# Antibody Fv variants against a HicA family toxin

The binder covers one face of a helix, the neighboring strand and several loops on a bacterial addiction module toxin of the HicA family. This surface mixes exposed arginines with patches of hydrophobic side chains. All structures and binding outcomes here are computational estimates, and none has been measured.

Target sequence: MSPRLRRLSGREVVRALGSFGFVVISIRGSHARMRRVLPEGSEQNLTIPLHRELDVGTLAAIYRQASQFVPPEQLKPIFYHR

Starting Fv: VH: QVQLVQSGAEVKKPGASVKVSCKASGYTFTYYAMEWVRQAPRQGLEWMGEIVIEENIIRLNQKFKDRVTMTRDTSTSTVYMELSSLRSEDTAVYYCARKTWLGLLDYWGQGTLVTVSS VL: DIVMTQTPLSLSVTPGQPASISCRSSQSVLGGFDVTYLYWYLHKPGQPPQLLIYEGSNRYSGVPDRFSGSGSGTDFTLKISRVEAEDVGVYYCMQDFSDPYTFGGGTKVEIK

Structure prediction before any mutation:
Amino acid sequence: MSPRLRRLSGREVVRALGSFGFVVISIRGSHARMRRVLPEGSEQNLTIPLHRELDVGTLAAIYRQASQFVPPEQLKPIFYHR
Amino acid sequence: QVQLVQSGAEVKKPGASVKVSCKASGYTFTYYAMEWVRQAPRQGLEWMGEIVIEENIIRLNQKFKDRVTMTRDTSTSTVYMELSSLRSEDTAVYYCARKTWLGLLDYWGQGTLVTVSS
Amino acid sequence: DIVMTQTPLSLSVTPGQPASISCRSSQSVLGGFDVTYLYWYLHKPGQPPQLLIYEGSNRYSGVPDRFSGSGSGTDFTLKISRVEAEDVGVYYCMQDFSDPYTFGGGTKVEIK
Repeated sequence: MSPRLRRLSGREVVRALGSFGFVVISIRGSHARMRRVLPEGSEQNLTIPLHRELDVGTLAAIYRQASQFVPPEQLKPIFYHR
Repeated sequence: QVQLVQSGAEVKKPGASVKVSCKASGYTFTYYAMEWVRQAPRQGLEWMGEIVIEENIIRLNQKFKDRVTMTRDTSTSTVYMELSSLRSEDTAVYYCARKTWLGLLDYWGQGTLVTVSS
Repeated sequence: DIVMTQTPLSLSVTPGQPASISCRSSQSVLGGFDVTYLYWYLHKPGQPPQLLIYEGSNRYSGVPDRFSGSGSGTDFTLKISRVEAEDVGVYYCMQDFSDPYTFGGGTKVEIK
């Protein structure tokens, strides 16, 4: 069964990614730059569109971006229905 | 200091159009959306719509969709709201308000009284 | 449309006494990850509206701590612990959970 993407706003995605230690460091236009600093000091950056309802392609792109830094088993419940 | 300065009061006849301007200063204009809210005499506040400045994305209350146009000019940091086919019930004070990404309408213009009378 | 119902329609309050305003939404304004799409605005005579509370309970910068918001889902309350003369005006709850954004009908607060 193919999982189905949730319907989320950019603001909700930002809140959810906050649970993994990402914080908003700047807002530019309709995008938030988020950053997480790992214990060894390295920085991980994400750019999140802040639209009211993110379309499927945009959500999938955010998921791919975040999967570079967050394991899929933790990330899928945020972006996908069971 | 953030400031939103609106154009002056207008008196219009039914069937005419009105264009209200809202000039922003004291912040980066393209980083925020601009909302339009009106209040008719002895009535509450009514949301008219929003323009996301950077992307020029417009969302309108369906009540007004065929009569409202929102535009912006990034070179002058100004948003415009035009309401056409005016009726007496469109008599109201029209406000612009800056919207943050958290949904805060944190700064408002002084309001523009539009009076529609025959 | 989400209907926002405020009670009471007006309050006449002795200075220094508390005030409480209720706002009920016709459907939940709670979004994903506990984001609450509920705000309180004050419209003072002769001024544009001003933001008081966002996400149901967070005071906006510069808002006195005598203002507090609470509630969740569909049932929200704004409290003023000690009403002052400068608090006179019409209070509105507002949702931006779904289009169109809607305001409550307003609660007028007066000093008696």

HC and LC mark the binder's heavy and light chains, and numbering is sequential along each chain rather than by an antibody scheme. At the start, CDR-L1 lies along the target helix carrying Arg11, Glu12 and Arg15, while CDR-H3 reaches both helix and strand. CDR-H1 and CDR-H2 meet target Arg28 to Ser30, and CDR-L3 meets target Arg52. Each round edits the template, meaning the best design so far.

## 1. HC L104E

The HC L104E variant is predicted to bind about as strongly as the template. Neither leucine nor glutamate makes a lasting target contact from this CDR-H3 position, which may be why the added charge makes little difference. The template keeps leucine.

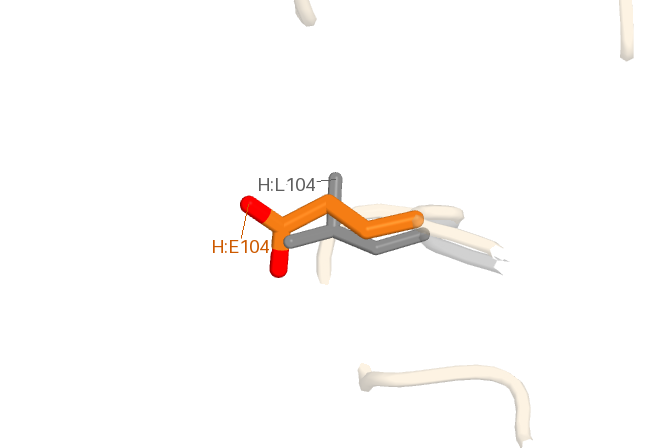
HC L104E, with no target residue near enough to draw; close-ups show the old side chain in gray, the new one in orange and target residues in blue. Only one of the repeated predictions is pictured each time, with dashes for its possible hydrogen bonds; only those that persist from model to model count as bonds in the text.

## 2. LC F33W

With LC F33W in place, the binder is predicted to underperform the template. LC Phe33, in CDR-L1, rests against target Leu8, Glu12, Arg15, Ala16 and Ile78 and makes a backbone hydrogen bond to Arg15. Tryptophan keeps that bond but loses Leu8 and Glu12, suggesting that its larger ring cannot settle into the same space. Phenylalanine stays.

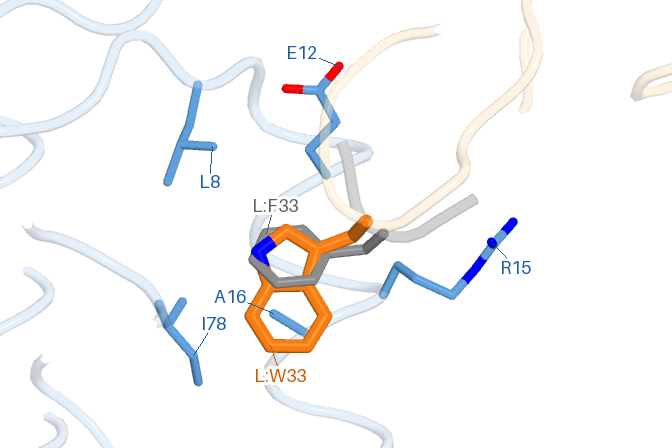
LC F33W beside target Leu8, Glu12, Arg15, Ala16 and Ile78.

## 3. LC F33L

When LC F33L is introduced into the template, predicted binding is weakened. Leucine still reaches target Leu8, Glu12 and Ile78, but gives up Arg15 and Ala16, along with the backbone hydrogen bond. Hydrophobic character alone seems insufficient when the side chain covers only part of the patch. The edit is dropped.

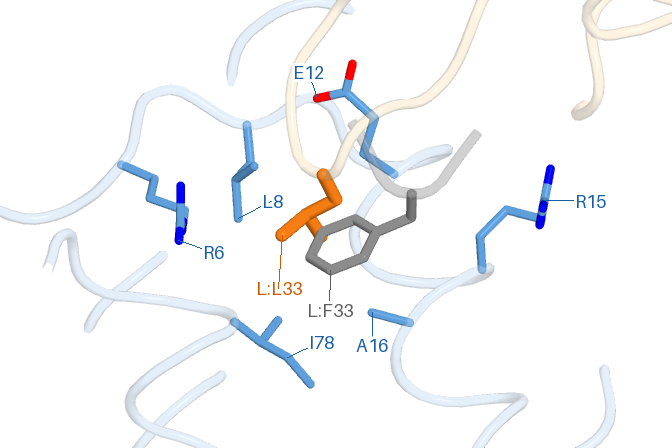
LC F33L among target Arg6, Leu8, Glu12, Arg15, Ala16 and Ile78.

## 4. LC F33G

The LC F33G variant is expected to bind far less strongly. Its complex cannot be modelled reliably, so there are no new contacts to compare. Glycine removes the whole side chain that lies against the target helix and also makes the backbone more flexible, and either effect could contribute. The template is unchanged.

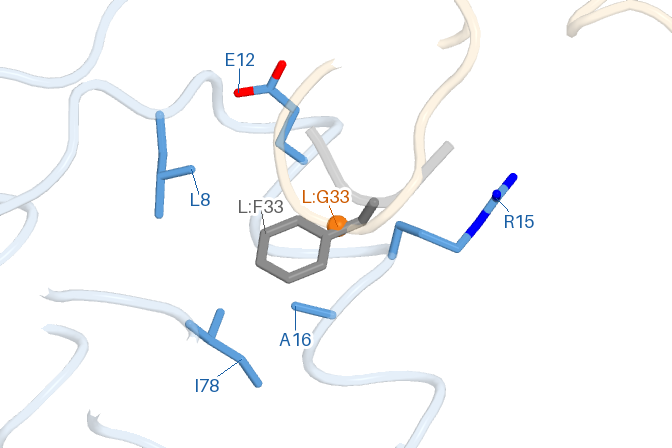
LC F33G with target Leu8, Glu12, Arg15, Ala16 and Ile78.

## 5. LC Y39Q

With LC Y39Q in place, modelled binding falls below that of the template. LC Tyr39, in CDR-L1, forms a hydrogen bond with target Arg11, whereas glutamine only grazes that residue. Glutamine can form hydrogen bonds too, but it probably lacks the reach of a hydroxyl held out on a rigid ring. Tyrosine is retained.

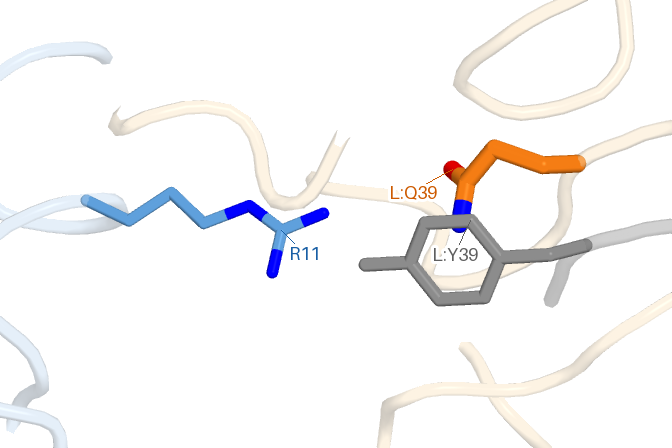
LC Y39Q next to target Arg11.

## 6. HC E54D + LC G32A

When HC E54D + LC G32A is introduced, predicted binding is improved. In CDR-H2, the shorter HC Asp54 stays against target Gly29, and its hydrogen bond moves from the backbone of Gly29 to that of Ser30. In CDR-L1, LC Ala32 keeps the backbone hydrogen bond to target Glu12 and now also packs against it. Elsewhere, HC Arg59 gains packing with target Arg52, and LC Phe33 with target Arg6.

A closer fit at either edited site could explain the gain, and neither edit is tested alone. Both enter the template.

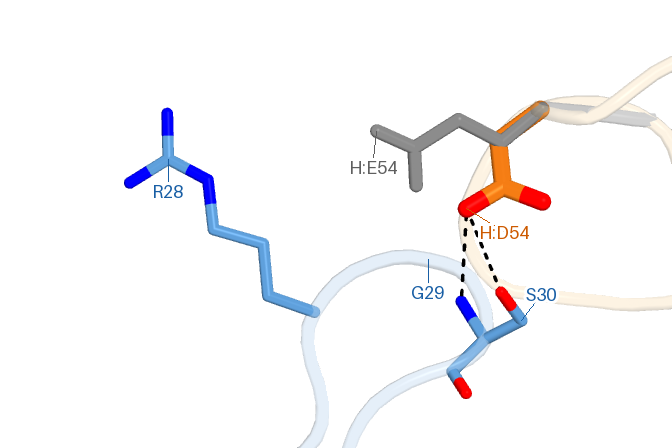
HC E54D beside target Arg28, Gly29 and Ser30.

## 7. HC Y31D

The HC Y31D variant is predicted to bind more strongly. HC Tyr31, in CDR-H1, leans on target Arg28. Aspartate preserves that contact and adds a hydrogen bond to the backbone of target Gly29, while HC Glu55 exchanges its hydrogen bond with target Ser30 for packing. The new bond is a plausible source of the gain, and a negative charge may suit the nearby arginine, although no salt bridge appears. The edit is carried forward.

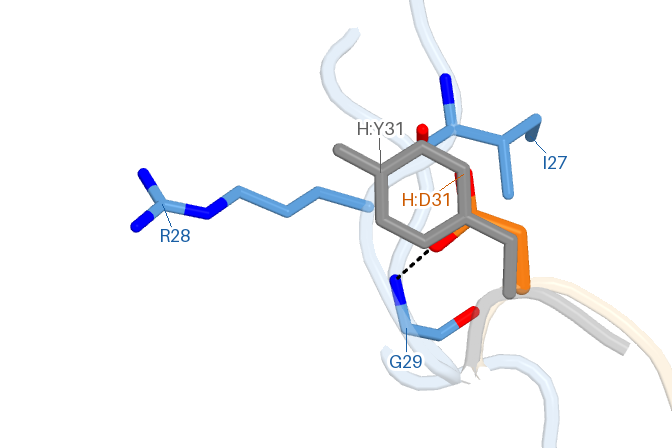
HC Y31D alongside target Ile27, Arg28 and Gly29.

## 8. LC Y37N + LC E55W

With LC Y37N + LC E55W in place, the binder is expected to underperform the template by a wide margin. In the template, LC Tyr37 of CDR-L1 hydrogen bonds to target Ser9 and Glu12 and lies against Arg11, while LC Glu55 of CDR-L2 forms a salt bridge with target Arg15.

The variant yields no trustworthy bound structure. Asparagine is probably too short to stand in for tyrosine, and tryptophan replaces a complementary charge with bulk, but their shares of the loss cannot be separated. Neither edit is kept.

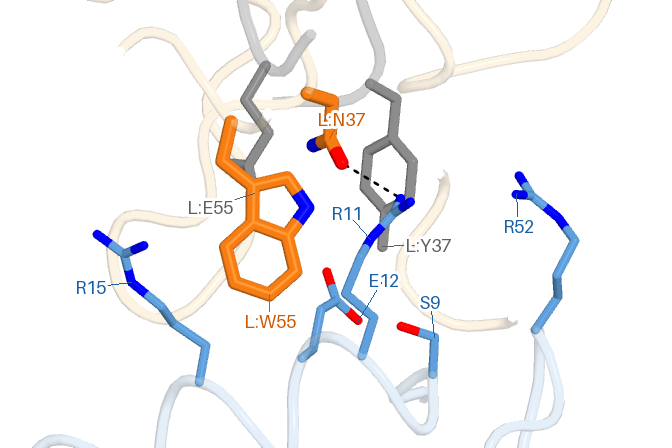
LC Y37N + LC E55W with target Ser9, Arg11, Glu12, Arg15 and Arg52.

## 9. LC D34M + LC V35L

Introducing LC D34M + LC V35L weakens computed binding. LC residue 34 only brushes target Arg15, as either aspartate or methionine, and LC Leu35 meets target Arg11, Glu12 and Arg15 just as valine does. Nearby, however, LC Tyr37 loses its hydrogen bond to target Ser9. The pair may shift CDR-L1 enough to disturb that neighbor, and both edits are set aside.

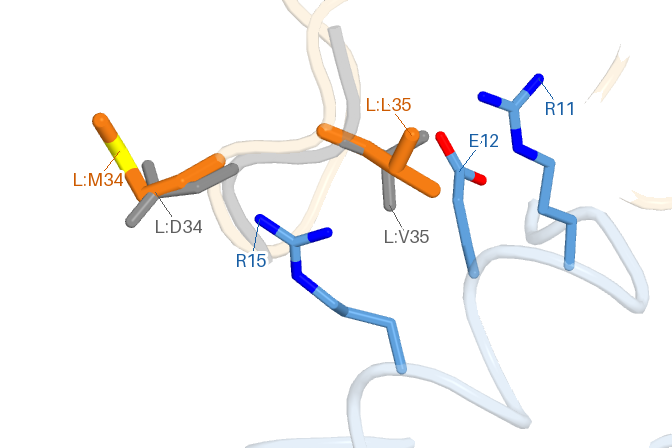
LC D34M + LC V35L near target Arg11, Glu12 and Arg15.

## 10. HC V52L

The HC V52L variant is expected to bind about as strongly as the template. This CDR-H2 position trades a glancing contact with target Ser30 for an equally faint one with His51, so it seems peripheral. HC Glu55 regains its hydrogen bond to target Ser30 without a clear benefit. Valine stays.

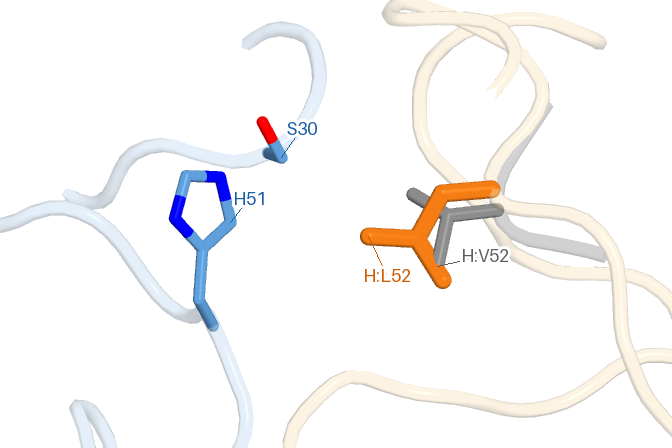
HC V52L near target Ser30 and His51.

## 11. LC P100N

With LC P100N in place, the binder is predicted to outbind the template. Neither proline nor asparagine at this CDR-L3 position holds a steady contact with the target, so direct contacts do not explain the gain. Elsewhere, LC Ser98 gains a backbone hydrogen bond to target Arg52, and the salt bridge with target Arg11 passes from LC Asp96 to LC Glu55. Removing proline's backbone constraint may let the loop settle more favorably. The edit joins the template.

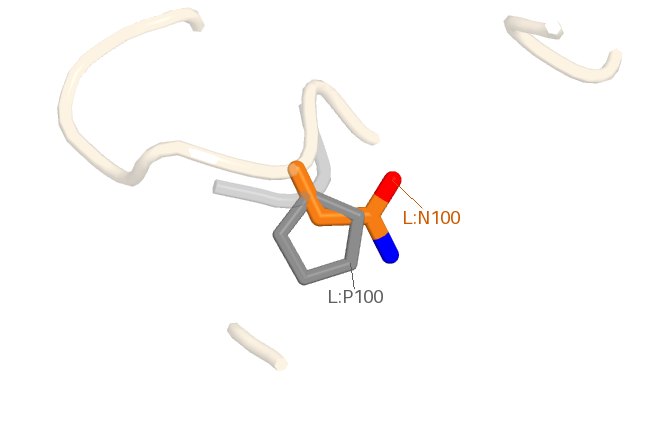
LC P100N, with no target residue close enough to be shown.

## 12. LC D34W + LC Y101V

When LC D34W + LC Y101V is introduced, predicted binding is left essentially unchanged. LC Trp34, like aspartate, hardly reaches target Arg15. In CDR-L3, valine loses the hydrogen bond and packing that LC Tyr101 makes with target Arg52, but LC Asp96 gains a salt bridge to that arginine, which may compensate. Neither edit is adopted.

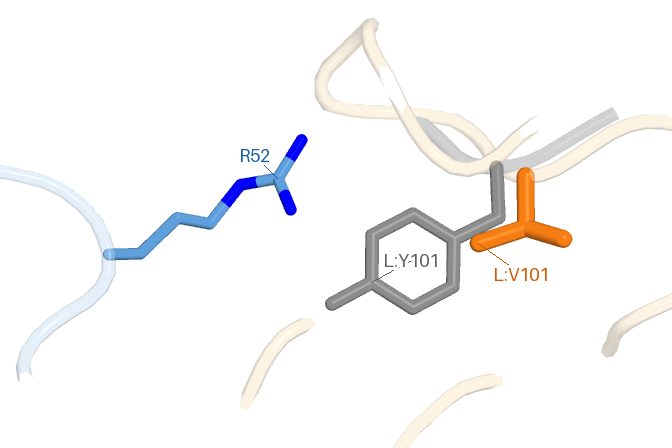
LC Y101V beside target Arg52.

## 13. LC S98D

The LC S98D variant is computed to bind about as strongly as the template. This CDR-L3 residue bonds to target Arg52 through its backbone, which aspartate can do as well as serine. The added charge forms no salt bridge, and LC Tyr101 loses its packing against the same arginine. The template keeps serine.

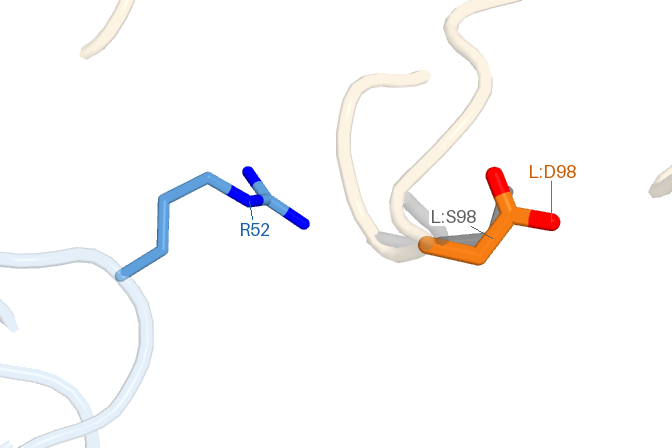
LC S98D next to target Arg52.

## 14. LC F33K

With LC F33K in place, predicted binding falls short of the template's. LC Phe33 now spans target Arg6, Leu8, Glu12, Arg15, Ala16 and Ile78. Lysine makes a backbone hydrogen bond to Arg15 but lies against only Arg15 and Ala16. The salt bridge with target Arg11 also reverts from LC Glu55 to LC Asp96, and LC Tyr101 loses packing with target Arg52. As with the other replacements here, poorer coverage of the patch is the likely cause. Phenylalanine remains.

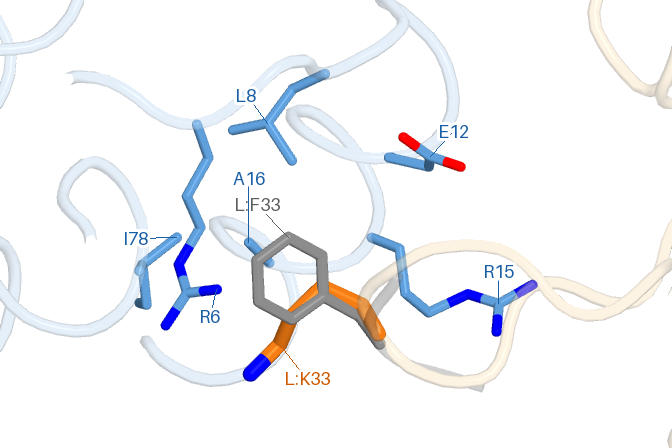
LC F33K among target Arg6, Leu8, Glu12, Arg15, Ala16 and Ile78.

## 15. HC L102Q

Introducing HC L102Q leaves modelled binding about the same. Both residues make a backbone hydrogen bond from CDR-H3 to target Arg11, which may explain why the side chain can change. LC Asp96 replaces LC Glu55 as that arginine's salt bridge partner, and the like-charged HC Lys99 comes close to it, with no evident net cost. The edit is not kept.

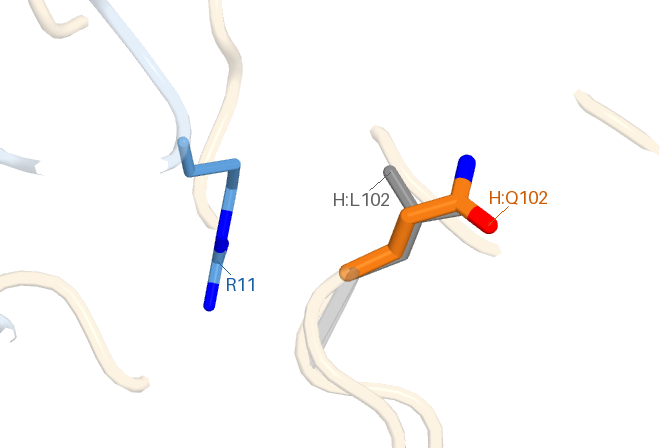
HC L102Q beside target Arg11.

## 16. HC D31L

The HC D31L variant is predicted to bind less strongly. HC Asp31 lies against target Ile27 and Arg28 and hydrogen bonds to the Gly29 backbone, whereas leucine touches Arg28 and Gly29 without that bond. HC Glu55 also loses packing with target Ser30 and His51, and LC Tyr101 with target Arg52. Since leucine and tyrosine both lack the bond and both trail aspartate, a short hydrogen bond acceptor seems to suit this site. Aspartate stays.

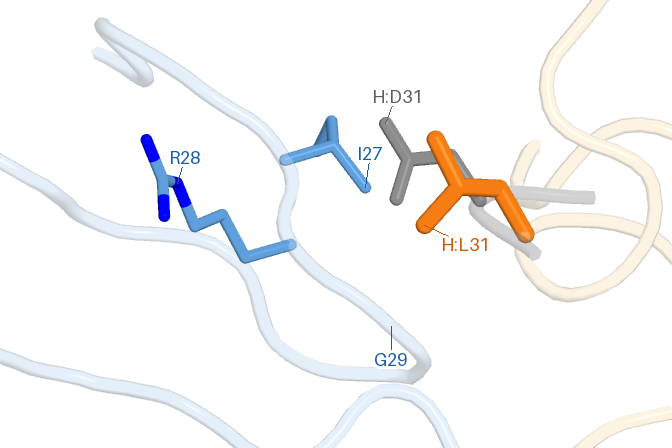
HC D31L alongside target Ile27, Arg28 and Gly29.

## The best design and what the target favors

The best design is the template from round 11, carrying HC Y31D + HC E54D + LC G32A + LC P100N. It is predicted to bind far better than the starting Fv, and its interface is modelled with confidence.

Final Fv: VH: QVQLVQSGAEVKKPGASVKVSCKASGYTFTDYAMEWVRQAPRQGLEWMGEIVIDENIIRLNQKFKDRVTMTRDTSTSTVYMELSSLRSEDTAVYYCARKTWLGLLDYWGQGTLVTVSS VL: DIVMTQTPLSLSVTPGQPASISCRSSQSVLGAFDVTYLYWYLHKPGQPPQLLIYEGSNRYSGVPDRFSGSGSGTDFTLKISRVEAEDVGVYYCMQDFSDNYTFGGGTKVEIK

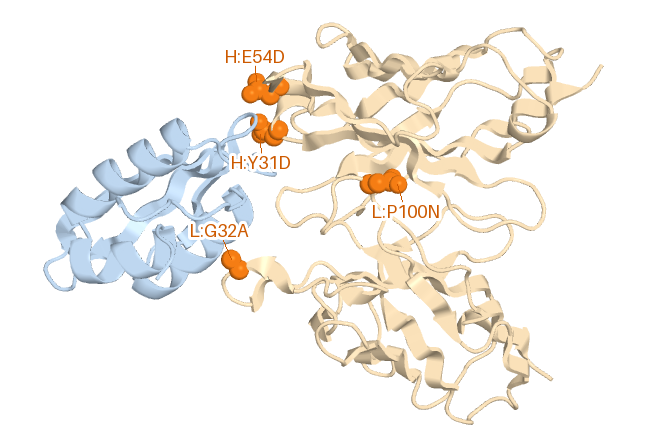
The whole final complex, with the target in pale blue, the binder in pale orange and side chains that differ from the start as orange spheres.

Along the target helix, the predictions favor phenylalanine at LC 33, where tryptophan, leucine, lysine and especially glycine all fare worse. They also favor polar partners with enough reach: LC Tyr39 for target Arg11 and, on the evidence of a paired edit, LC Tyr37 for target Ser9 and Glu12 and LC Glu55 for target Arg11 and Arg15. HC Trp101 covers target Val14, Val24, Ile27 and Leu50 and looks like a second hydrophobic anchor, though no round tests it.

At the target's Gly29 and Ser30 loop, the predictions favor short acidic side chains that bond to the backbone: HC Asp31, and HC Asp54 as tested together with LC Ala32. Target Arg52 is held by the CDR-L3 backbone, LC Asp99 and LC Tyr101, with asparagine preferred over proline at LC 100.

Edits at HC 52, 102 and 104 and LC 98, where side chains scarcely engage the target, make little predicted difference. The changes to avoid are those that reduce coverage of the helix patch, shorten the polar partners of the helix or remove the hydrogen bond from HC 31 to target Gly29.